The target is the bacterial CRISPR-associated endoribonuclease Cas2: MQYSGYRLLWLQVLFDLPVVNKEQRKRASDFRNNLLDLGFSMAQFSVYMRHCKGREEAETFIKKIEKYMPDQGTVHMLVITDKQYESIKTFYCGTKSRLKSPDQLLLF

The starting binder is an antibody Fv: VH: EVQLVQSGAEVKKPGSSVKVSCKASGYIFRRLIFSWVRQAPGQGLEWMGEIDIYYGLEYYAQKFQGRVTITADESTSTAYMELSSLRSEDTAVYYCARQNIEIGGFMAYWGQGTLVTVSS VL: NFMLTQPHSVSESPGKTVTISCTRSSGSVLNGVYQWYQQRPGSAPTTVIYRDSERPSGVPDRFSGSIDSSSNSASLTISGLKTEDEADYYCQSREISKNVRVFGGGTKLTVL

Folding the sequences together gives this model.
């Protein structure tokens, strides 16, 4: 099946890194900052996503992230289509909290 | 509305210390990274250091290591920069800037600046 | 550690195009991510380009950023110059291994 969204992909990185001590927190911070430098944006804490112009670009960034992989914890990387990205359901749970949406954060 | 409001101008003697405050509003404080950047009269921007609120981590430029201390108080949503052993060449405008940890790589909001004058 | 070198000043007429360079002294320019800030006299800086080539909301598309690995530099290009573009422009990048941020020396843009 051919449709317009298959050429545009999202690389999603999910991580669960230890942060009990300062050295662990530094490694977690470094990993998050490296994702940001590679053009990833936070979808939620420990979940980062980047728009990719196809499989080759996604594979390139996967290899770059592997270069900076921490030595403890768990990291998942998955590639989803633009269609799958647009179908993500988002819920803001809990009591009244003044949180800015991802779209508002990009305006800054 | 997101704002960074800094403490007022200060005049200091050589050898003393200065502590500049930067109060953030309009966003979740613990998602912020605060940078401190100074600018001497007629000169360029110079990064001094930053604090990652979420992880409780401080980073300092080598030039300022040992003289600068950057802290934060989550209960008042305020970041602080303290520079010790002041010299006349520390006369500058001191800016705080907030980094957007969601998209990274730039200082999205800047405070108004705090003039610190070091003179005898 | 690395330095970012910018021309001290550039000038150009309204309606023309100017390019401001930001040359990295050591290591590949491709190892960093580059921001550009505009500063008018008496004001705090504002961001005009981030992550090499992206514009914040409200920044006109006549501002563009690029990377040139052959000259080891980042560049800010402003087309269709307006007198309101007269300002100081700073490039900035992060040193990945040390989480240290580096500013270029700044470029004064004069629009004649």
């Amino acid at each position: 099946m051919q449709y317009s969204g298959y050429r545009l992909l999202w690389l999603q990185v999910l991580f669960d890194l230890p942060v009990v001590n300062k050295e662990q927190r530094k490694r977690a911070s470094d990993f998050r900052n490296n994702l940001l430098d590679l053009g990833f944006s936070m979808a939620q804490f420990s979940v980062y996503m980047r728009h990719c112009k196809g499989r080759e670009e996604a594979e390139t960034f996967i290899k770059k992230i592997e270069k900076y992989m921490p030595d403890q914890g768990t990291v998942h990387m998955l590639v989803i289509t633009d269609k799958q990205y647009e179908s993500i359901k988002t819920f803001y749970c809990g009591t009244k909290s003044r949180l800015k949406s991802p779209d508002q954060l990009l305006l800054f | 509305e997101v704002q960074l409001v800094q403490s007022g101008a200060e005049v200091k003697k050589p050898g003393s210390s200065v502590k500049v405050s930067c109060k953030a509003s309009g966003y979740i404080f613990r998602r912020l990274i605060f940078s401190w950047v100074r600018q001497a009269p007629g000169q360029g921007l110079e990064w001094m250091g930053e604090i990652d609120i979420y992880y409780g981590l401080e980073y300092y430029a080598q030039k300022f290591q040992g003289r600068v201390t950057i802290t934060a108080d989550e209960s008042t949503s305020t970041a602080y920069m303290e520079l010790s052993s002041l010299r006349s060449e520390d006369t500058a405008v001191y800016y705080c800037a907030r980094q957007n940890i969601e998209i990274g790589g730039f200082m999205a909001y800047w405070g108004q600046g705090t003039l610190v004058t070091v003179s005898s | 550690n690395f330095m970012l070198t910018q021309p001290h000043s550039v000038s150009e007429s309204p309606g023309k195009t100017v390019t401001i360079s930001c040359t990295r002294s050591s290591g590949s320019v491709l190892n960093g991510v580059y921001q550009w800030y505009q500063q008018r006299p008496g004001s705090a800086p504002t961001t005009v380009i981030y992550r090499d080539s992206e514009r914040p909301s409200g920044v006109p598309d006549r501002f563009s950023g690029s990377i040139d690995s052959s000259s080891n530099s980042a560049s800010l290009t402003i087309s269709g110059l307006k007198t309101e573009d007269e300002a100081d422009y700073y490039c900035q990048s992060r040193e990945i291994s040390k989480n240290v941020r580096v500013f270029g020396g700044g470029t004064k843009l004069t629009v004649l």

The site centres on a Cas2 helix running from about Lys22 to Leu38, mostly basic at one end and more acidic at the other, with hydrophobic Met42 and Phe45 nearby. The antibody's CDR-H2 loop covers the basic end, its light chain meets the region around Asp37, and CDR-H3 pairs with the strand carrying Met42. Residues are numbered sequentially along each chain, without an antibody numbering scheme. Every structure and binding effect here comes from a computer prediction, and none has been measured.

## Mutant 1: heavy-chain G105L

Heavy-chain Gly105, in CDR-H3, has no side chain and makes no lasting contact with Cas2. With leucine in its place, predicted binding is stronger, and this mutant becomes the running best.

The leucine rests against target Asn33 and Leu36, probably filling a space beside the helix that glycine leaves open. Light-chain Asn99 also gains a hydrogen bond to target Asp30, while heavy-chain Arg31 lets go of target Met42 and Phe45.

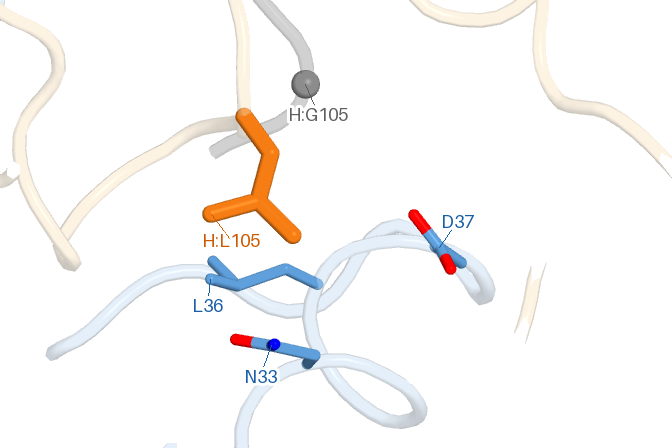
Heavy-chain G105L, with the old residue in gray, the new one in orange, and target Asn33, Leu36 and Asp37 in blue. In every panel, a dashed line is a polar contact in that particular model; a bond that most other predictions lack is treated as absent in the text.

## Mutant 2: heavy-chain D52N+Y109F

Heavy-chain Asp52, in CDR-H2, hydrogen-bonds to target Ser29 and forms a salt bridge with Arg32, while Tyr109 in CDR-H3 has no regular partner. The pair of mutations is predicted to weaken binding and is dropped.

Asn52 only grazes target Ser29, and Phe109 meets target Phe108. Asparagine keeps the shape of aspartate without its charge, so the missing salt bridge is a likely cause, though this mutant alone cannot separate the two mutations.

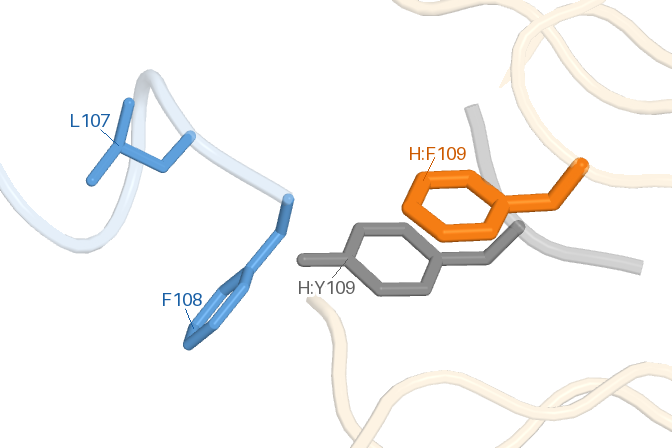
Heavy-chain Y109F beside target Leu107 and Phe108.

## Mutant 3: light-chain S97G

Light-chain Ser97, in CDR-L3, makes a backbone hydrogen bond to target Lys26. Glycine leaves predicted binding about the same, so the running best stands.

The backbone now bonds to target Asn34 instead, which may amount to an even trade.

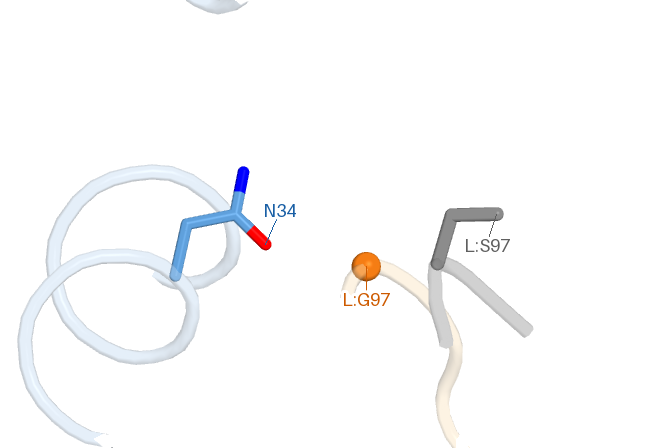
Light-chain S97G with target Asn34.

## Mutant 4: heavy-chain I101K+L105Y

Both positions lie in CDR-H3. Ile101 lies against target Arg32 and Met42 and makes a backbone hydrogen bond to Tyr48, while heavy-chain Leu105 covers target Asn33 and Leu36. Predicted binding is far weaker, and neither mutation is kept.

The antibody shifts on the target. Lys101 hardly reaches Met42, and Tyr105 contacts and hydrogen-bonds to Asn33 but loses Leu36. A positive charge may be unwelcome beside target Arg32, and tyrosine may be too bulky for the space leucine fills. Either or both could be responsible.

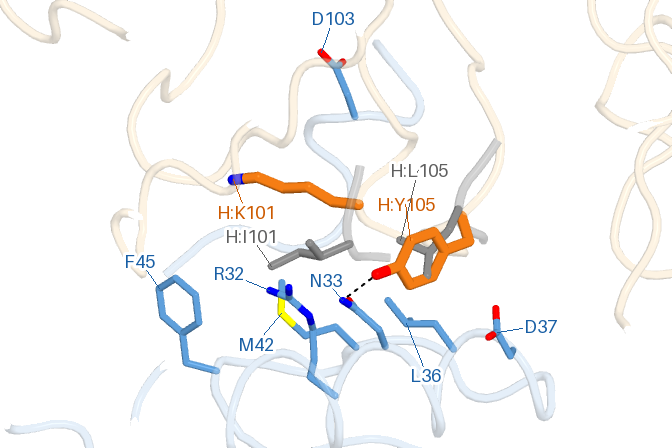
Heavy-chain I101K+L105Y among target residues including Arg32, Asn33, Leu36 and Met42.

## Mutant 5: heavy-chain D52N+Y55D

Asp52 is the partner of target Ser29 and Arg32. Its CDR-H2 neighbour Tyr55 spreads across target Val19, Arg25, Ala28 and Ser29, with a backbone hydrogen bond to Arg25. Changing both gives weaker predicted binding, so the running best is unchanged.

Asp55 keeps the backbone bond and takes over the interactions with Ser29 and Arg32, which Asn52 now only brushes. Relocating the salt bridge apparently does not make up for losing both Asp52 and the broad contact of the tyrosine ring.

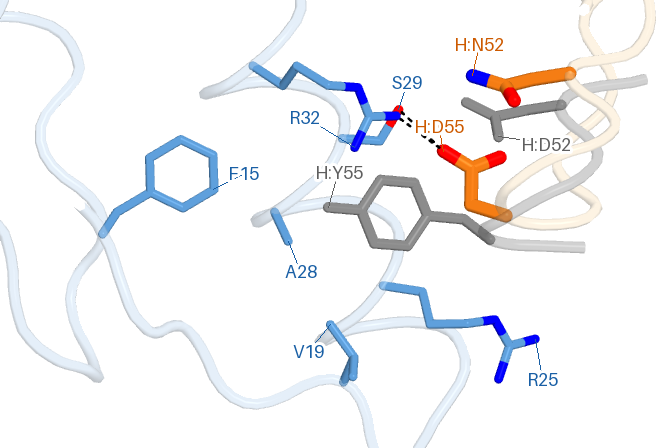
Heavy-chain D52N+Y55D with target Phe15, Val19, Arg25, Ala28, Ser29 and Arg32.

## Mutant 6: heavy-chain Y27L

Tyr27, in CDR-H1, has no consistent contact with Cas2. Swapping it for leucine makes little difference to predicted binding, and the tyrosine stays.

Leu27 skims target Leu99, Lys100 and Pro102, probably too lightly to matter.

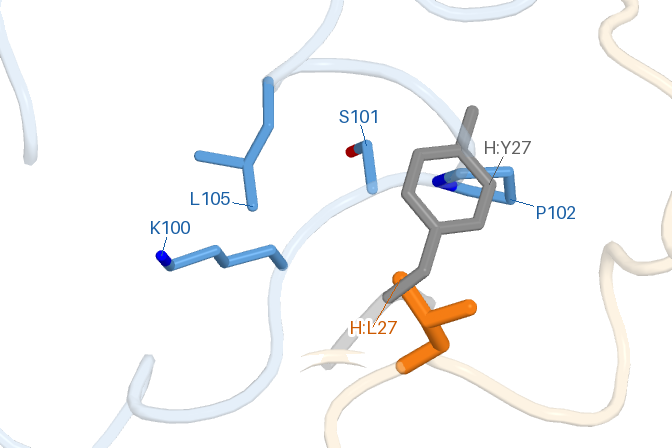
Heavy-chain Y27L near target Lys100, Ser101, Pro102 and Leu105.

## Mutant 7: heavy-chain Y109F

Here Tyr109, which has no firm hold on the target, loses its hydroxyl with no accompanying mutation. Predicted binding is essentially unchanged, and the mutation is not kept.

This time Phe109 finds no lasting contact. Its neutrality points to D52N as the source of the loss in mutant 2.

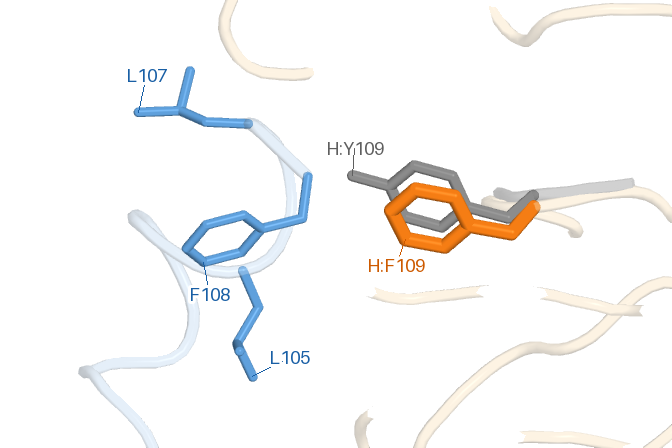
Heavy-chain Y109F with target Leu105, Leu107 and Phe108.

## Mutant 8: heavy-chain L57V + light-chain S97G

Heavy-chain Leu57, in CDR-H2, sits against target Lys22, Arg25 and Lys26, and light-chain Ser97 makes a backbone bond to that same Lys26. Together the mutations are predicted to strengthen binding, and both enter the running best.

Val57 touches the same residues as leucine, and Gly97 bonds to target Asn34. Next door, heavy-chain Glu58 gains a salt bridge with target Lys22 and a backbone hydrogen bond to Lys26, and heavy-chain Tyr59 bonds to target Ser29. Since S97G alone is neutral, L57V probably drives the gain, by itself or in concert with the glycine. The shorter side chain may let the loop settle closer to the helix.

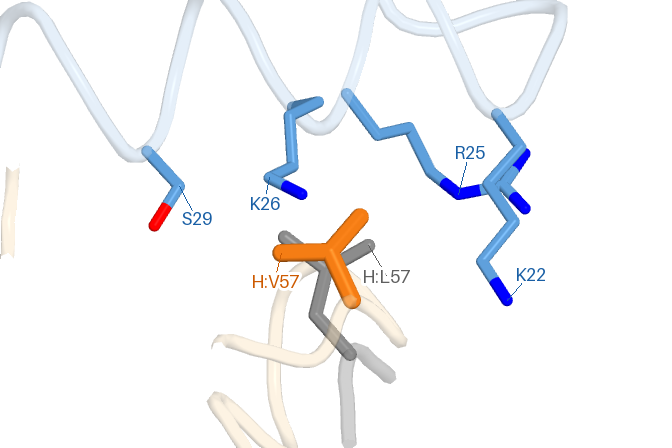
Heavy-chain L57V with target Lys22, Arg25, Lys26 and Ser29.

## Mutant 9: heavy-chain I103D

Ile103, in CDR-H3, makes only glancing contact with target Leu36 and Ser41. Predicted binding holds level with aspartate, and the running best keeps its isoleucine.

Asp103 is just as loosely engaged with those residues and with target Phe40. Tolerance of so different a side chain suggests that the position is not tightly buried.

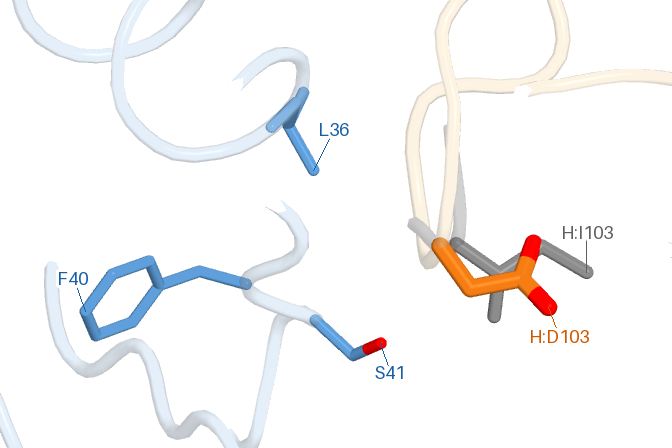
Heavy-chain I103D near target Leu36, Phe40 and Ser41.

## Mutant 10: heavy-chain Y55L+E102Y

Tyr55 covers target Val19, Arg25, Ala28 and Ser29. Glu102, in CDR-H3, bonds backbone to backbone with target Met42, touches Pro102 and Leu106, and lies near the like-charged Asp103. The double mutant is predicted to bind about as well as the running best and is set aside.

Leu55 reproduces the tyrosine's contacts. Tyr102 keeps the backbone bond and leans on target Met42, Pro102 and Asp103. Each mutation seems to preserve what matters at its position, although opposing effects could also cancel.

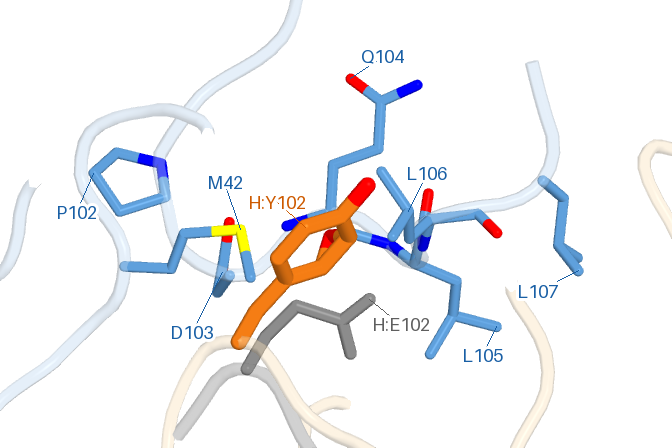
Heavy-chain E102Y with target Met42 and the stretch from Pro102 to Leu107.

## Mutant 11: heavy-chain Q99V

Gln99, near the start of CDR-H3, makes no persistent contact with the target. Valine is predicted to strengthen binding and joins the running best.

Val99 has no direct partner either, but heavy-chain Ile101 regains a contact with target Met42 that lapsed in mutant 8. The branched valine may steady the loop, though the contacts alone do not establish why it helps.

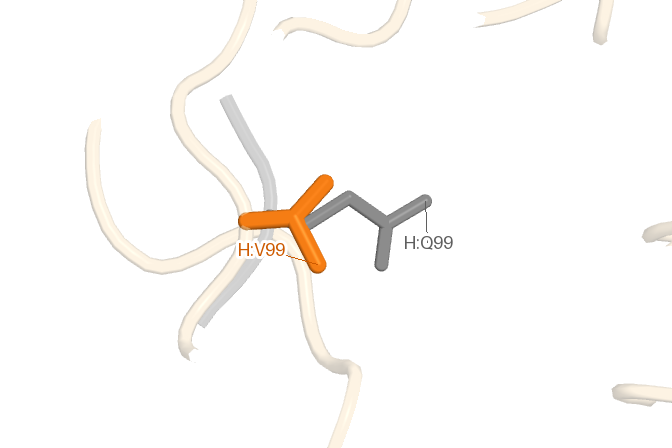
Heavy-chain Q99V, with no target residue close enough to draw.

## Mutant 12: heavy-chain R31Y + light-chain R101Y

Heavy-chain Arg31, in CDR-H1, now just brushes target Gln104, and light-chain Arg101, in CDR-L3, has no stable target contact. Two tyrosines leave predicted binding much as it is, and neither is carried forward.

Tyr31 settles against target Phe45 and Pro102, while Tyr101 stays unengaged. Losses elsewhere, including the bond from light-chain Gly97 to target Asn34, may offset the added contact.

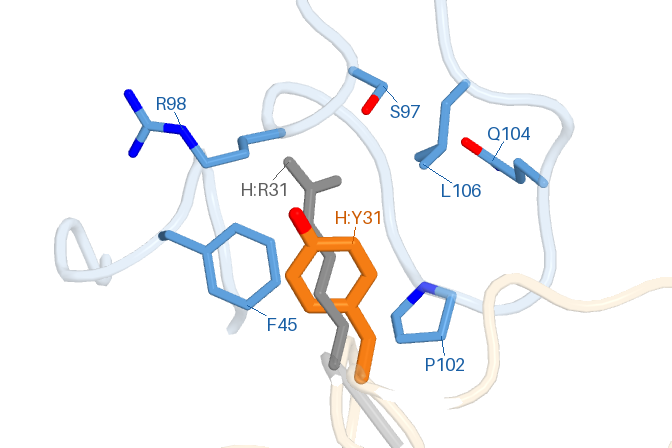
Heavy-chain R31Y with target residues including Phe45, Pro102 and Gln104.

## Mutant 13: heavy-chain R98N

Heavy-chain Arg98, at the base of CDR-H3, forms a salt bridge with target Asp103. Asparagine brings no clear change in predicted binding, so the arginine remains.

The bridge disappears, but so does the close approach of heavy-chain Glu102 to that same aspartate. Losing an attraction and a repulsion together plausibly evens out.

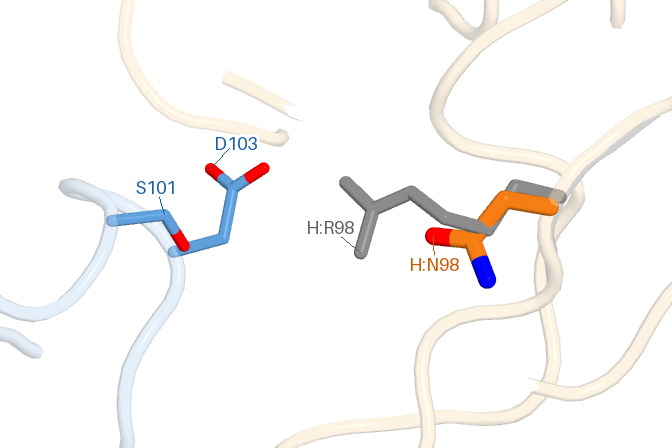
Heavy-chain R98N with target Ser101 and Asp103.

## Mutant 14: heavy-chain V57E

Val57 nestles among target Lys22, Arg25 and Lys26, all positively charged. With glutamate there, predicted binding is weaker, and valine is retained.

Glu57 does form a salt bridge with Lys22 and a hydrogen bond to the Lys26 backbone. Its heavy-chain neighbours lose out, however: Tyr55 no longer rests on Arg25, Glu58 loses its bond to Lys26, and Tyr59 comes off that lysine. The new charge pair seems to be worth less than the fit of the surrounding loop.

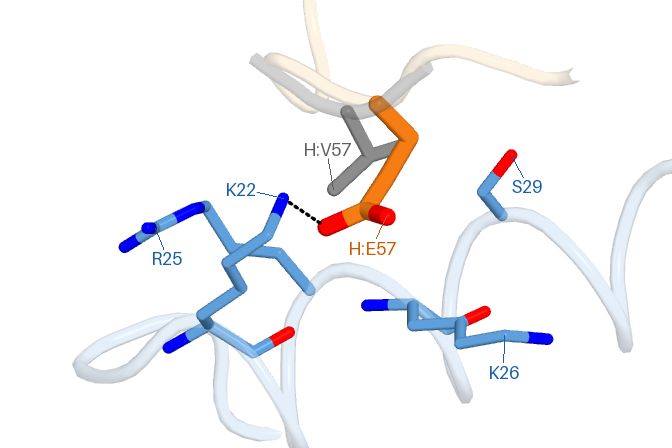
Heavy-chain V57E with target Lys22, Arg25, Lys26 and Ser29.

## Mutant 15: heavy-chain G56N

Gly56, in CDR-H2, sits just within reach of target Lys22 and Arg25. Predicted binding is about the same with asparagine, which is not adopted.

Asn56 makes the same faint contacts, suggesting that its side chain finds little to hold.

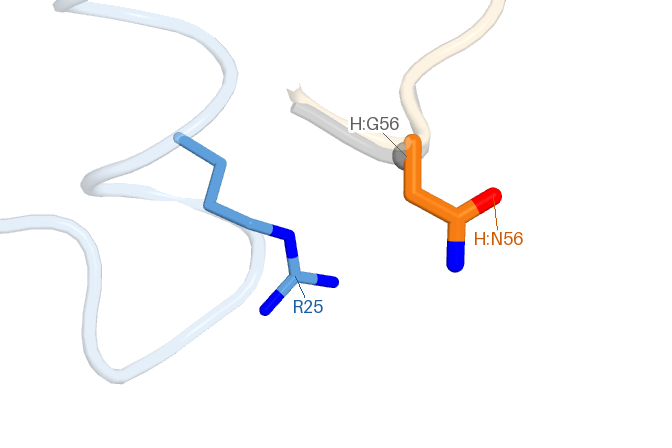
Heavy-chain G56N beside target Arg25.

## What Cas2 wants from a binder

The best design overall is mutant 11, which carries heavy-chain L57V+Q99V+G105L and light-chain S97G. Its predicted binding is far stronger than that of the starting design, and its interface is modelled with confidence.

Its sequence is: VH: EVQLVQSGAEVKKPGSSVKVSCKASGYIFRRLIFSWVRQAPGQGLEWMGEIDIYYGVEYYAQKFQGRVTITADESTSTAYMELSSLRSEDTAVYYCARVNIEIGLFMAYWGQGTLVTVSS VL: NFMLTQPHSVSESPGKTVTISCTRSSGSVLNGVYQWYQQRPGSAPTTVIYRDSERPSGVPDRFSGSIDSSSNSASLTISGLKTEDEADYYCQSREIGKNVRVFGGGTKLTVL

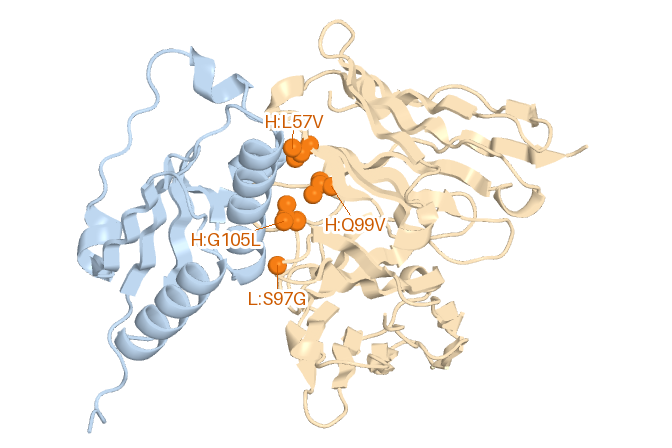
The final complex, with Cas2 in pale blue, the antibody in pale orange and the side chains that differ from the start as orange spheres.

In CDR-H2, the predictions favor a close fit along the target helix. That means a negative charge at heavy-chain position 52 for target Arg32, a large, mostly nonpolar side chain at 55, and a compact valine at 57, with Glu58 and Tyr59 supplying polar contacts.

In CDR-H3, they favor valine at 99 in a supporting role, isoleucine at 101 against target Met42, a backbone bond from 102 to that methionine, and leucine at 105 against target Asn33 and Leu36. Light-chain Arg51, Arg94 and Asn99 complete the hold on the helix, with Arg94 bridging to target Asp37, although no mutant tests these three.

The predictions argue against neutralizing heavy-chain Asp52, against combining lysine at 101 with tyrosine at 105, and against placing glutamate at 57 simply because the target nearby is basic. The substitutions tried at heavy-chain 27, 56, 103 and 109 change little. On this surface, a side chain is best judged by what happens to its neighbours' contacts as well as its own.